# Fitting a nanobody to a putative pre-16S rRNA nuclease

How can a binder cover greasy side chains without stranding the charged and polar groups beside them? That is the problem posed by this site, a patch of helices and loops on a putative pre-16S rRNA nuclease from Bdellovibrionota. All structures and outcomes here are computed, and none has been confirmed by experiment.

Target sequence, possibly a single domain: MESQFAHRAILAIDYGKKVTGLATYTPEVDPFPLLYGTIPYRSDSELADQIRSIAIDENIEIIVLGLPLLTDGQESKMTKIVRVFAQVLASHLGEDRTIYLQDETLTSYEARERMKNSPSFNFKVDENKVDSVAAAIILEDFMQAGFREKLCKY

Starting nanobody: QVQLVESGGGVVQPGRSLRLSCAASGSTSSISQMGWYRQAPGKQRELVASILSANDFTNYADSVKGRFTISRDNSKNTMYLQMNSLKPEDTAVYYCYAVVNVDGIDLDDDDDFYWGQGTQVTVSS

Predicted structure:
Amino acid sequence: MESQFAHRAILAIDYGKKVTGLATYTPEVDPFPLLYGTIPYRSDSELADQIRSIAIDENIEIIVLGLPLLTDGQESKMTKIVRVFAQVLASHLGEDRTIYLQDETLTSYEARERMKNSPSFNFKVDENKVDSVAAAIILEDFMQAGFREKLCKY
Amino acid sequence: QVQLVESGGGVVQPGRSLRLSCAASGSTSSISQMGWYRQAPGKQRELVASILSANDFTNYADSVKGRFTISRDNSKNTMYLQMNSLKPEDTAVYYCYAVVNVDGIDLDDDDDFYWGQGTQVTVSS
């Protein structure tokens, strides 16, 4: 898994209708996923354009978009919302970047638990960073388990 | 409010083609994306194809790539799904959907999706 992505920069996205979280990782360069930041939501089109700008500036080749599923693996209303955004994102990124969808079941819960157990967060939840930590978890899961699906263009 | 009505389903033999239609009415100028989901017996509803209103960008599920084509006729507010080389595993109820996105934060709009009633497609010998 890691060898196919070695030295290729990855951007993980935790899509949200209020705030979107971002994390980056370049296998064989970075020791672990890095928190990139957050983007306040205005529209899918503006968000996709900002992600495109980041991908250009950071030389991102691989996009990992979190796909929120119910705990039994079934799709929710939010799953469909993310699939709608994925289409908009693909139209902005073009053919040069590959988009993978990655299961993100319970990642916000896991992000908060990670903060509670971390000295770098003083063992407290920082709500301003929950979304970027969630993006880092999505990226870790992608590197460990692979992707749920690859977005196909026709 | 948007209303969607599917048509064009039916029973066909493997290898044949069908074209589904989804006619939209109501506040159709606010539609940002349309597409098709399908649900086979005993399975979860799955996305088949989608098309963006702004630029006609399309995407397809792996299982239908190269066989299905989504398109729109804006003069008729109608979306189509051309289904070629049909297989028994394509048997499902096909639902069209439309998405209405409104600018702004916190529009309290978990109900941005509109769905048709579904049209049955059966592929069998």

Numbering runs sequentially along each chain, with no antibody scheme. Every mutation is in the binder, and each variant is built on and compared with the incumbent, the best design so far. The starting design has no reliable pose, so its contacts are unknown.

## Phe113 to Val

Is Phe113 to Val, in the CDR3 loop, likely to gain or lose affinity? It is predicted to lose some. The smaller side chain leaves the pose unresolved, so no contact explains the loss.

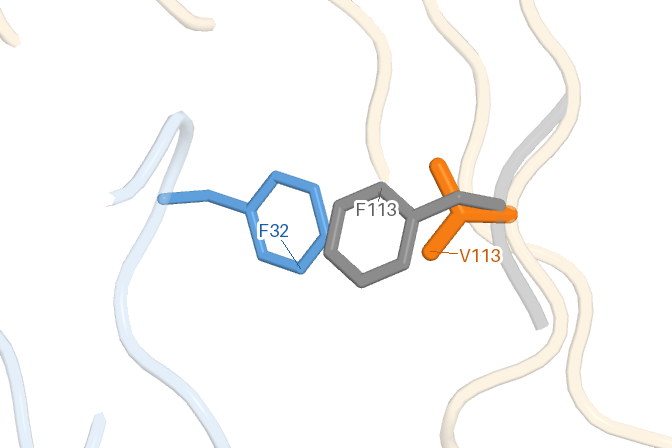
Phe113 to Val near target Phe32, with the old binder overlaid on the new pose; close-ups show old side chains gray, new ones orange and target residues blue. Here and below, any dashes link polar atoms that lie close in one sampled model; some don't hold up in repeat predictions, and the text doesn't count them.

## Phe113 to Trp

Does Phe113 to Trp make the nanobody bind better? No, it is predicted to bind worse. Enlarging the ring does not settle the pose either.

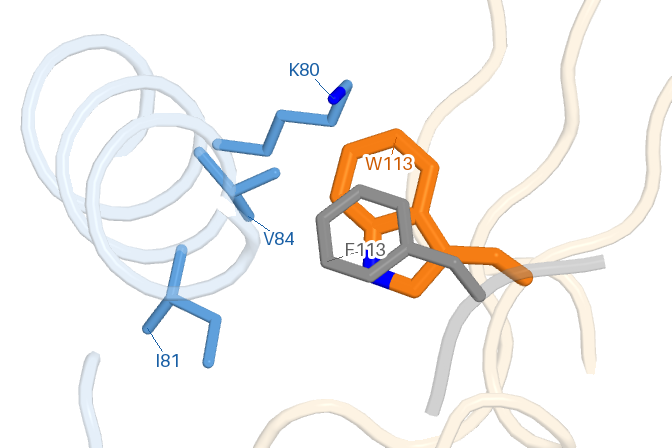
Phe113 to Trp, with target Lys80, Ile81 and Val84.

## Thr58 to Ile

How does binding shift, if at all, with Thr58 to Ile in CDR2? The prediction shifts downward. A hydroxyl gives way to hydrocarbon, but the placement is too uncertain to say why that matters.

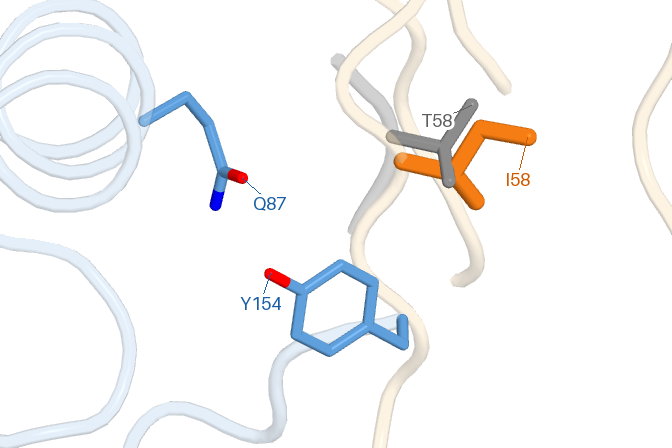
Thr58 to Ile, with target Gln87 and Tyr154.

## Phe113 to Leu

Is affinity likely to rise or fall with Phe113 to Leu? It is expected to fall. The pose remains undefined, and neither smaller nor larger hydrophobic replacements have improved on Phe.

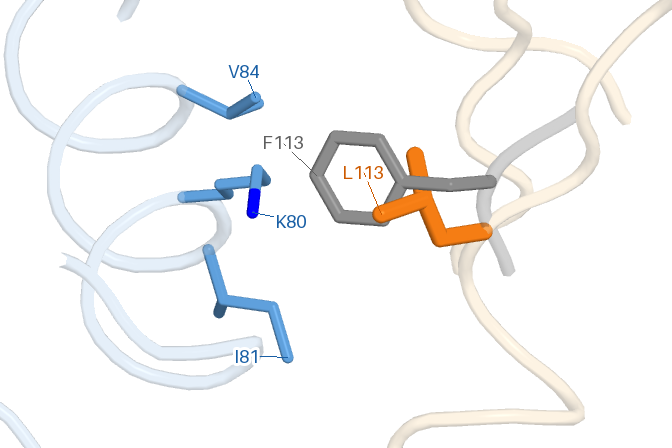
Phe113 to Leu, with target Lys80, Ile81 and Val84.

## Asn55 to Leu

Does Asn55 to Leu, in CDR2, improve binding? No, modelled binding weakens. Leu cannot make an amide's hydrogen bonds, though without a dependable pose that explanation is a guess.

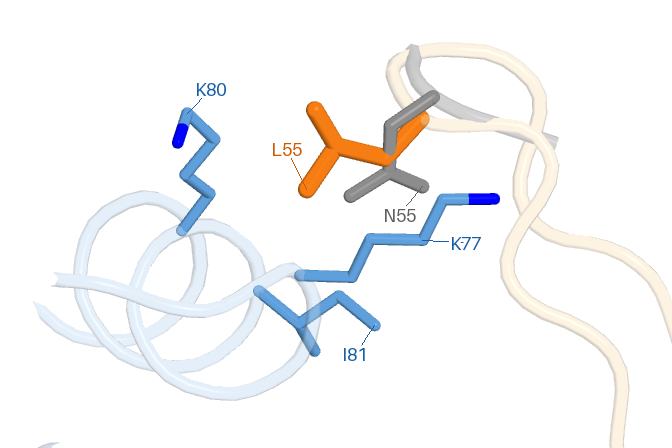
Asn55 to Leu near target Lys77, Lys80 and Ile81, with the old binder overlaid on the new pose.

## Asn59 to Asp

Which way does binding move with Asn59 to Asp, also in CDR2? It moves down in the prediction. The mutation adds negative charge at nearly constant size, and there are no trustworthy contacts to interpret.

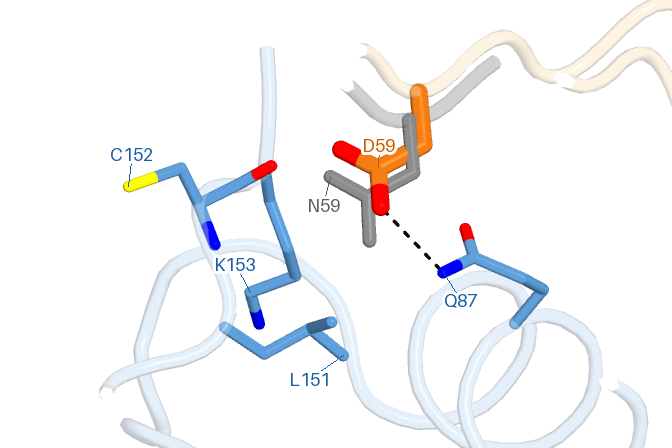
Asn59 to Asp, with target Gln87, Leu151, Cys152 and Lys153.

## Leu52 to His and Phe57 to Thr

Are Leu52 to His and Phe57 to Thr together likely to gain or lose affinity? They are predicted to lose it. CDR2 becomes more polar and still finds no clear position, and neither mutation can be blamed alone.

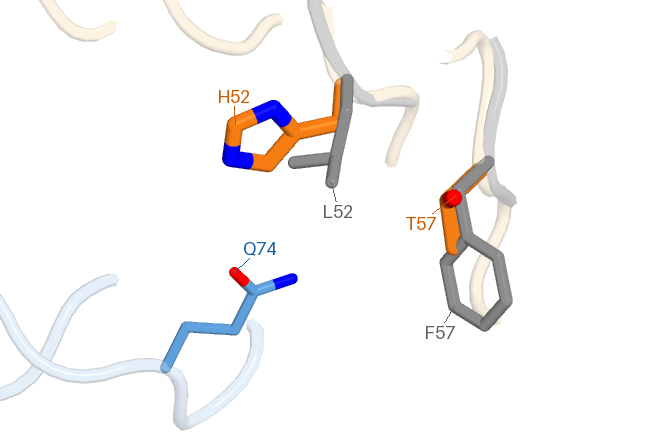
Leu52 to His and Phe57 to Thr near target Gln74, with the old binder overlaid on the new pose.

## Phe57 to Trp

Does Phe57 to Trp, on its own, strengthen binding? Yes, predicted binding rises sharply, and this variant becomes the incumbent.

A credible pose appears, with Trp57 resting against target Ala90, Ser91, Gly94 and Lys153. The small residues at this helix end probably leave room for a broad ring, and the lysine offers a hydrocarbon stem to lean on.

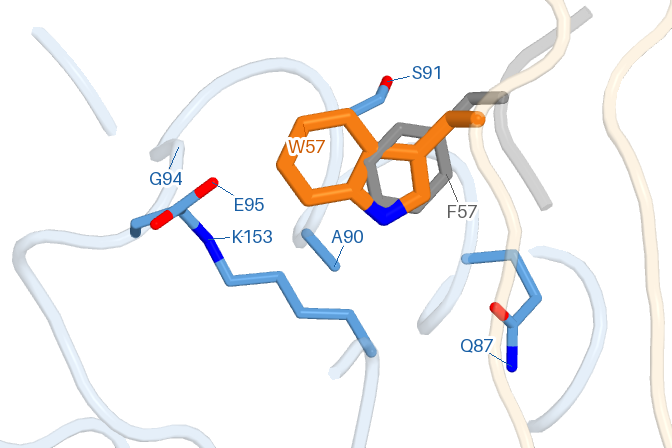
Phe57 to Trp, with target Gln87, Ala90, Ser91, Gly94, Glu95 and Lys153.

## Thr58 to Glu and Leu107 to Glu

Thr58 grazes target Lys153, while Leu107 in CDR3 lies against target Met78. How does binding shift when both become Glu? It is computed to shift downward.

Glu58 only brushes target Cys152 and Lys153, and Glu107 stays against Met78. Neither forms a salt bridge, so the charges may shed water for little return. Their separate effects are unknown.

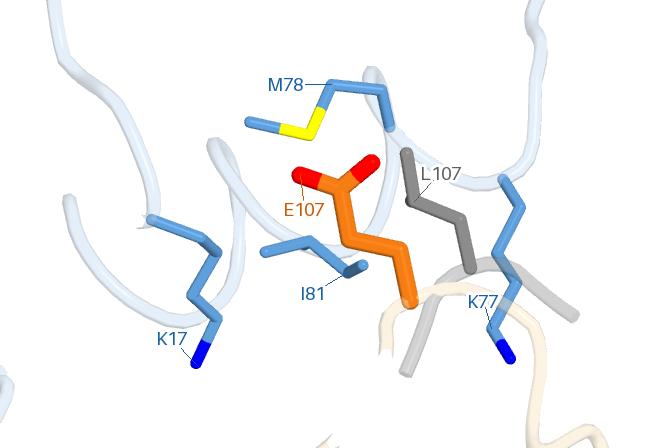
Leu107 to Glu, with target Lys17, Lys77, Met78 and Ile81.

## Asp108 to Gly

Asp108 in CDR3 makes only glancing contact with target Lys77. Is Asp108 to Gly likely to raise or lower affinity? A large drop is predicted.

The pose becomes unreliable, which so faint a contact hardly explains. Gly may make the loop too flexible, or the lost charge may have been attracting nearby target lysines.

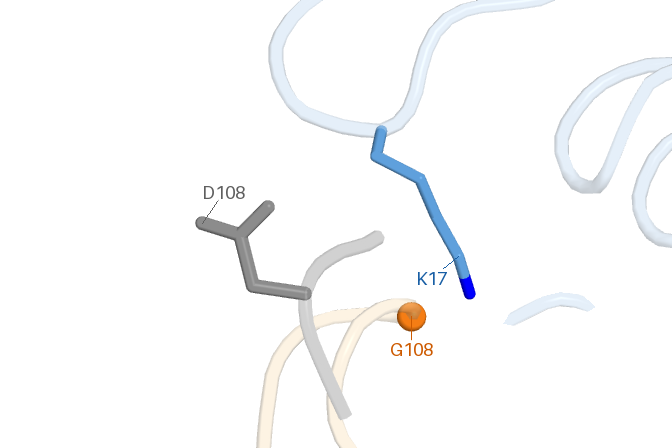
Asp108 to Gly near target Lys17, with the variant overlaid on the earlier pose.

## Leu107 to Arg

With Leu107 sitting against target Met78, does Leu107 to Arg improve binding? No, the variant is expected to bind far worse.

Arg107 hydrogen-bonds to target Tyr15, leans on Tyr41 and forms a salt bridge with Asp44. Binder Asp108 gains a backbone hydrogen bond to target Lys77, but binder Val102 loses its own to target Lys17. Reaching these new partners may pull CDR3 out of a better arrangement, so an added salt bridge need not mean an improvement.

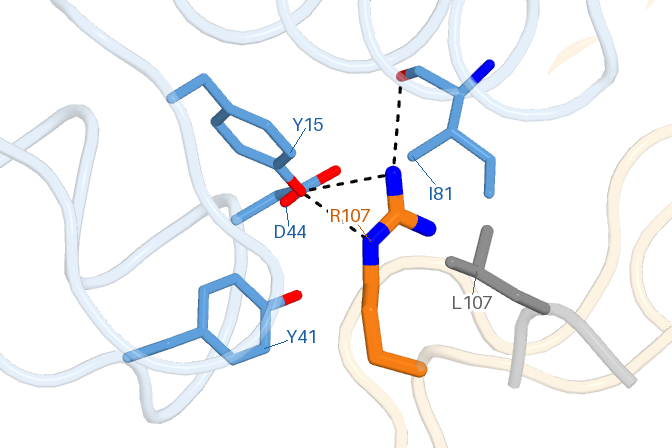
Leu107 to Arg near target Tyr15, Tyr41, Asp44 and Ile81, with the old binder overlaid on the new pose.

## Asn59 to Asp alongside Trp57

Asn59 now nestles against target Gln87 and Leu151 and hydrogen-bonds to the backbone of Cys152. How does binding respond to Asn59 to Asp in this setting? The prediction falls steeply.

The variant has no dependable pose. An amide can donate a hydrogen bond and a carboxylate cannot, so this spot plausibly needs a neutral donor. That also fits the earlier loss with Asp.

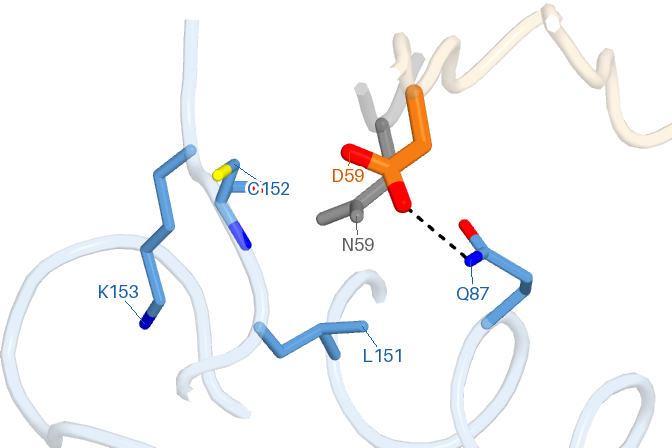
Asn59 to Asp, with target Gln87, Leu151, Cys152 and Lys153.

## Val102 to Ile and Gly104 to Asn

In CDR3, Val102 touches target Val84 and makes a backbone hydrogen bond to target Lys17, while Gly104 has no consistent partner. Are Val102 to Ile and Gly104 to Asn likely to gain or lose affinity? They are predicted to gain, and both pass into the new incumbent.

Ile102 keeps both contacts, and Asn104 skims Lys17. Binder Asn59 moves its hydrogen bond from target Cys152 to Gln87. Fuller packing or a stiffer loop could be responsible, but neither mutation is tested alone.

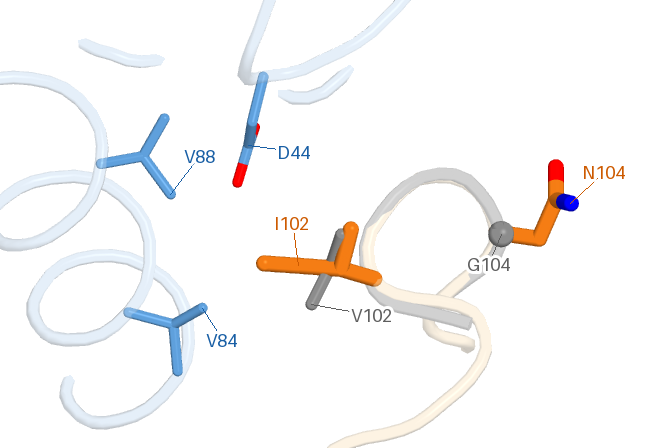
Val102 to Ile and Gly104 to Asn, with target Asp44, Val84 and Val88.

## Trp57 to Phe and Phe113 to Asp

Trp57 covers target Ala90, Ser91, Gly94 and Lys153, and its backbone hydrogen-bonds to Gln87. Phe113 lies across target Lys77, Lys80, Ile81 and Val84. Do Trp57 to Phe and Phe113 to Asp make binding better? No, it is modelled as worse.

Phe57 keeps most contacts and packs against Gln87, but no longer reaches Gly94. Asp113 merely grazes Lys80. Binder Gln33 trades packing on target Gln87 for a hydrogen bond to it, binder Asn59 loses its bond to that residue, and binder Gln44 gains one to the backbone of target Asp72. Reduced hydrophobic cover is a likely cause, though the two mutations cannot be separated.

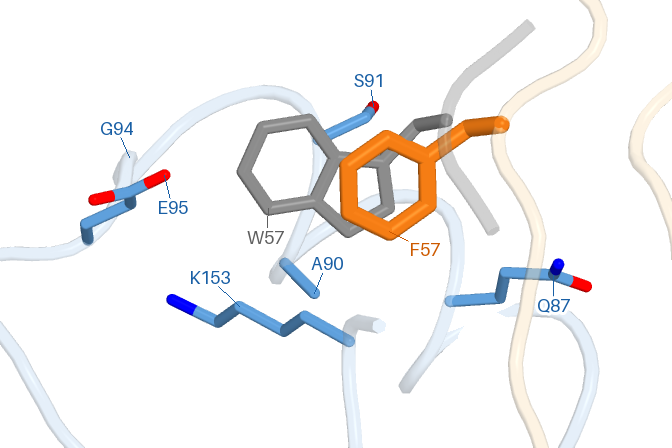
Trp57 to Phe, with target Gln87, Ala90, Ser91, Gly94, Glu95 and Lys153.

## Gln33 to Phe

Gln33 in CDR1 rests on target Val84 and Gln87 and hydrogen-bonds to the Val84 backbone. How does binding shift with Gln33 to Phe? It shifts strongly upward in the prediction, and the mutation is kept.

Phe33 covers the same residues without the hydrogen bond, suggesting that this helix face suits a nonpolar ring better than an amide. Elsewhere, binder Asn55 bonds to target Ser91, binder Asn59 switches from target Gln87 back to Cys152, and binder Tyr97 meets target Lys80. Binder Leu107 and Phe113 give up packing on target Met78 and Val84, respectively.

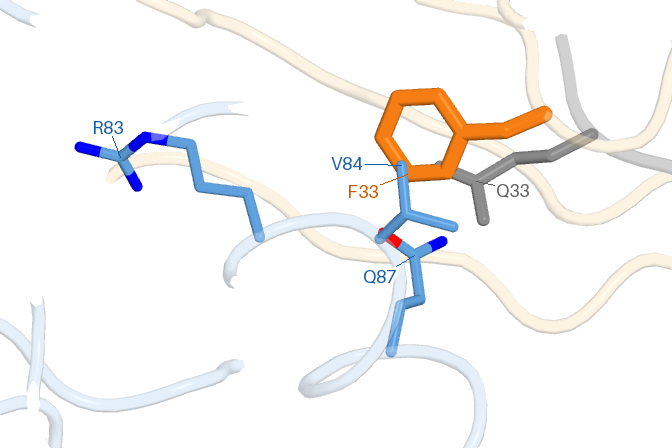
Gln33 to Phe, with target Arg83, Val84 and Gln87.

## What this target wants from a binder

The best design carries Gln33 to Phe, Phe57 to Trp, Val102 to Ile and Gly104 to Asn. It has a confident modelled interface and is predicted to bind far better than the start.

Final nanobody: QVQLVESGGGVVQPGRSLRLSCAASGSTSSISFMGWYRQAPGKQRELVASILSANDWTNYADSVKGRFTISRDNSKNTMYLQMNSLKPEDTAVYYCYAVVNIDNIDLDDDDDFYWGQGTQVTVSS

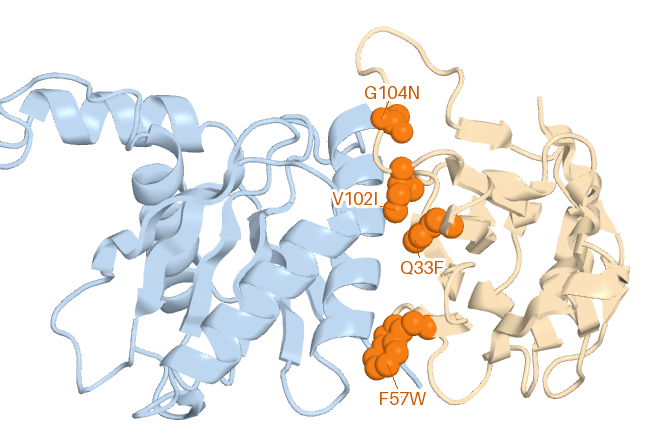
The final complex, with the target pale blue, the binder pale orange and side chains that differ from the start as orange spheres.

The predictions favor hydrophobic cover along the target helix running from Lys77 to Ser91. The clearest gains come from aromatic binder residues: Phe33 over target Val84 and Gln87, and Trp57 at the helix end. Binder Leu52, Val99, Ile102, Ile105 and Phe113 add nonpolar contact with target Ile81, Val84 and Val88.

Around that core, the models favor well-placed polar groups. Binder Asn55 bonds to target Ser91, while binder Thr58, Asn59 and Tyr60 hold the target backbone at Cys152 and Lys153. In CDR3, the Ile102 backbone bonds to target Lys17, and Asp110 forms a salt bridge with target Lys77.

The predictions argue against Asp at binder position 59, Arg at 107, Gly at 108 and, less firmly, replacing Phe113 or installing Glu at both 58 and 107. Extra charge fares poorly in these variants even when it finds a partner.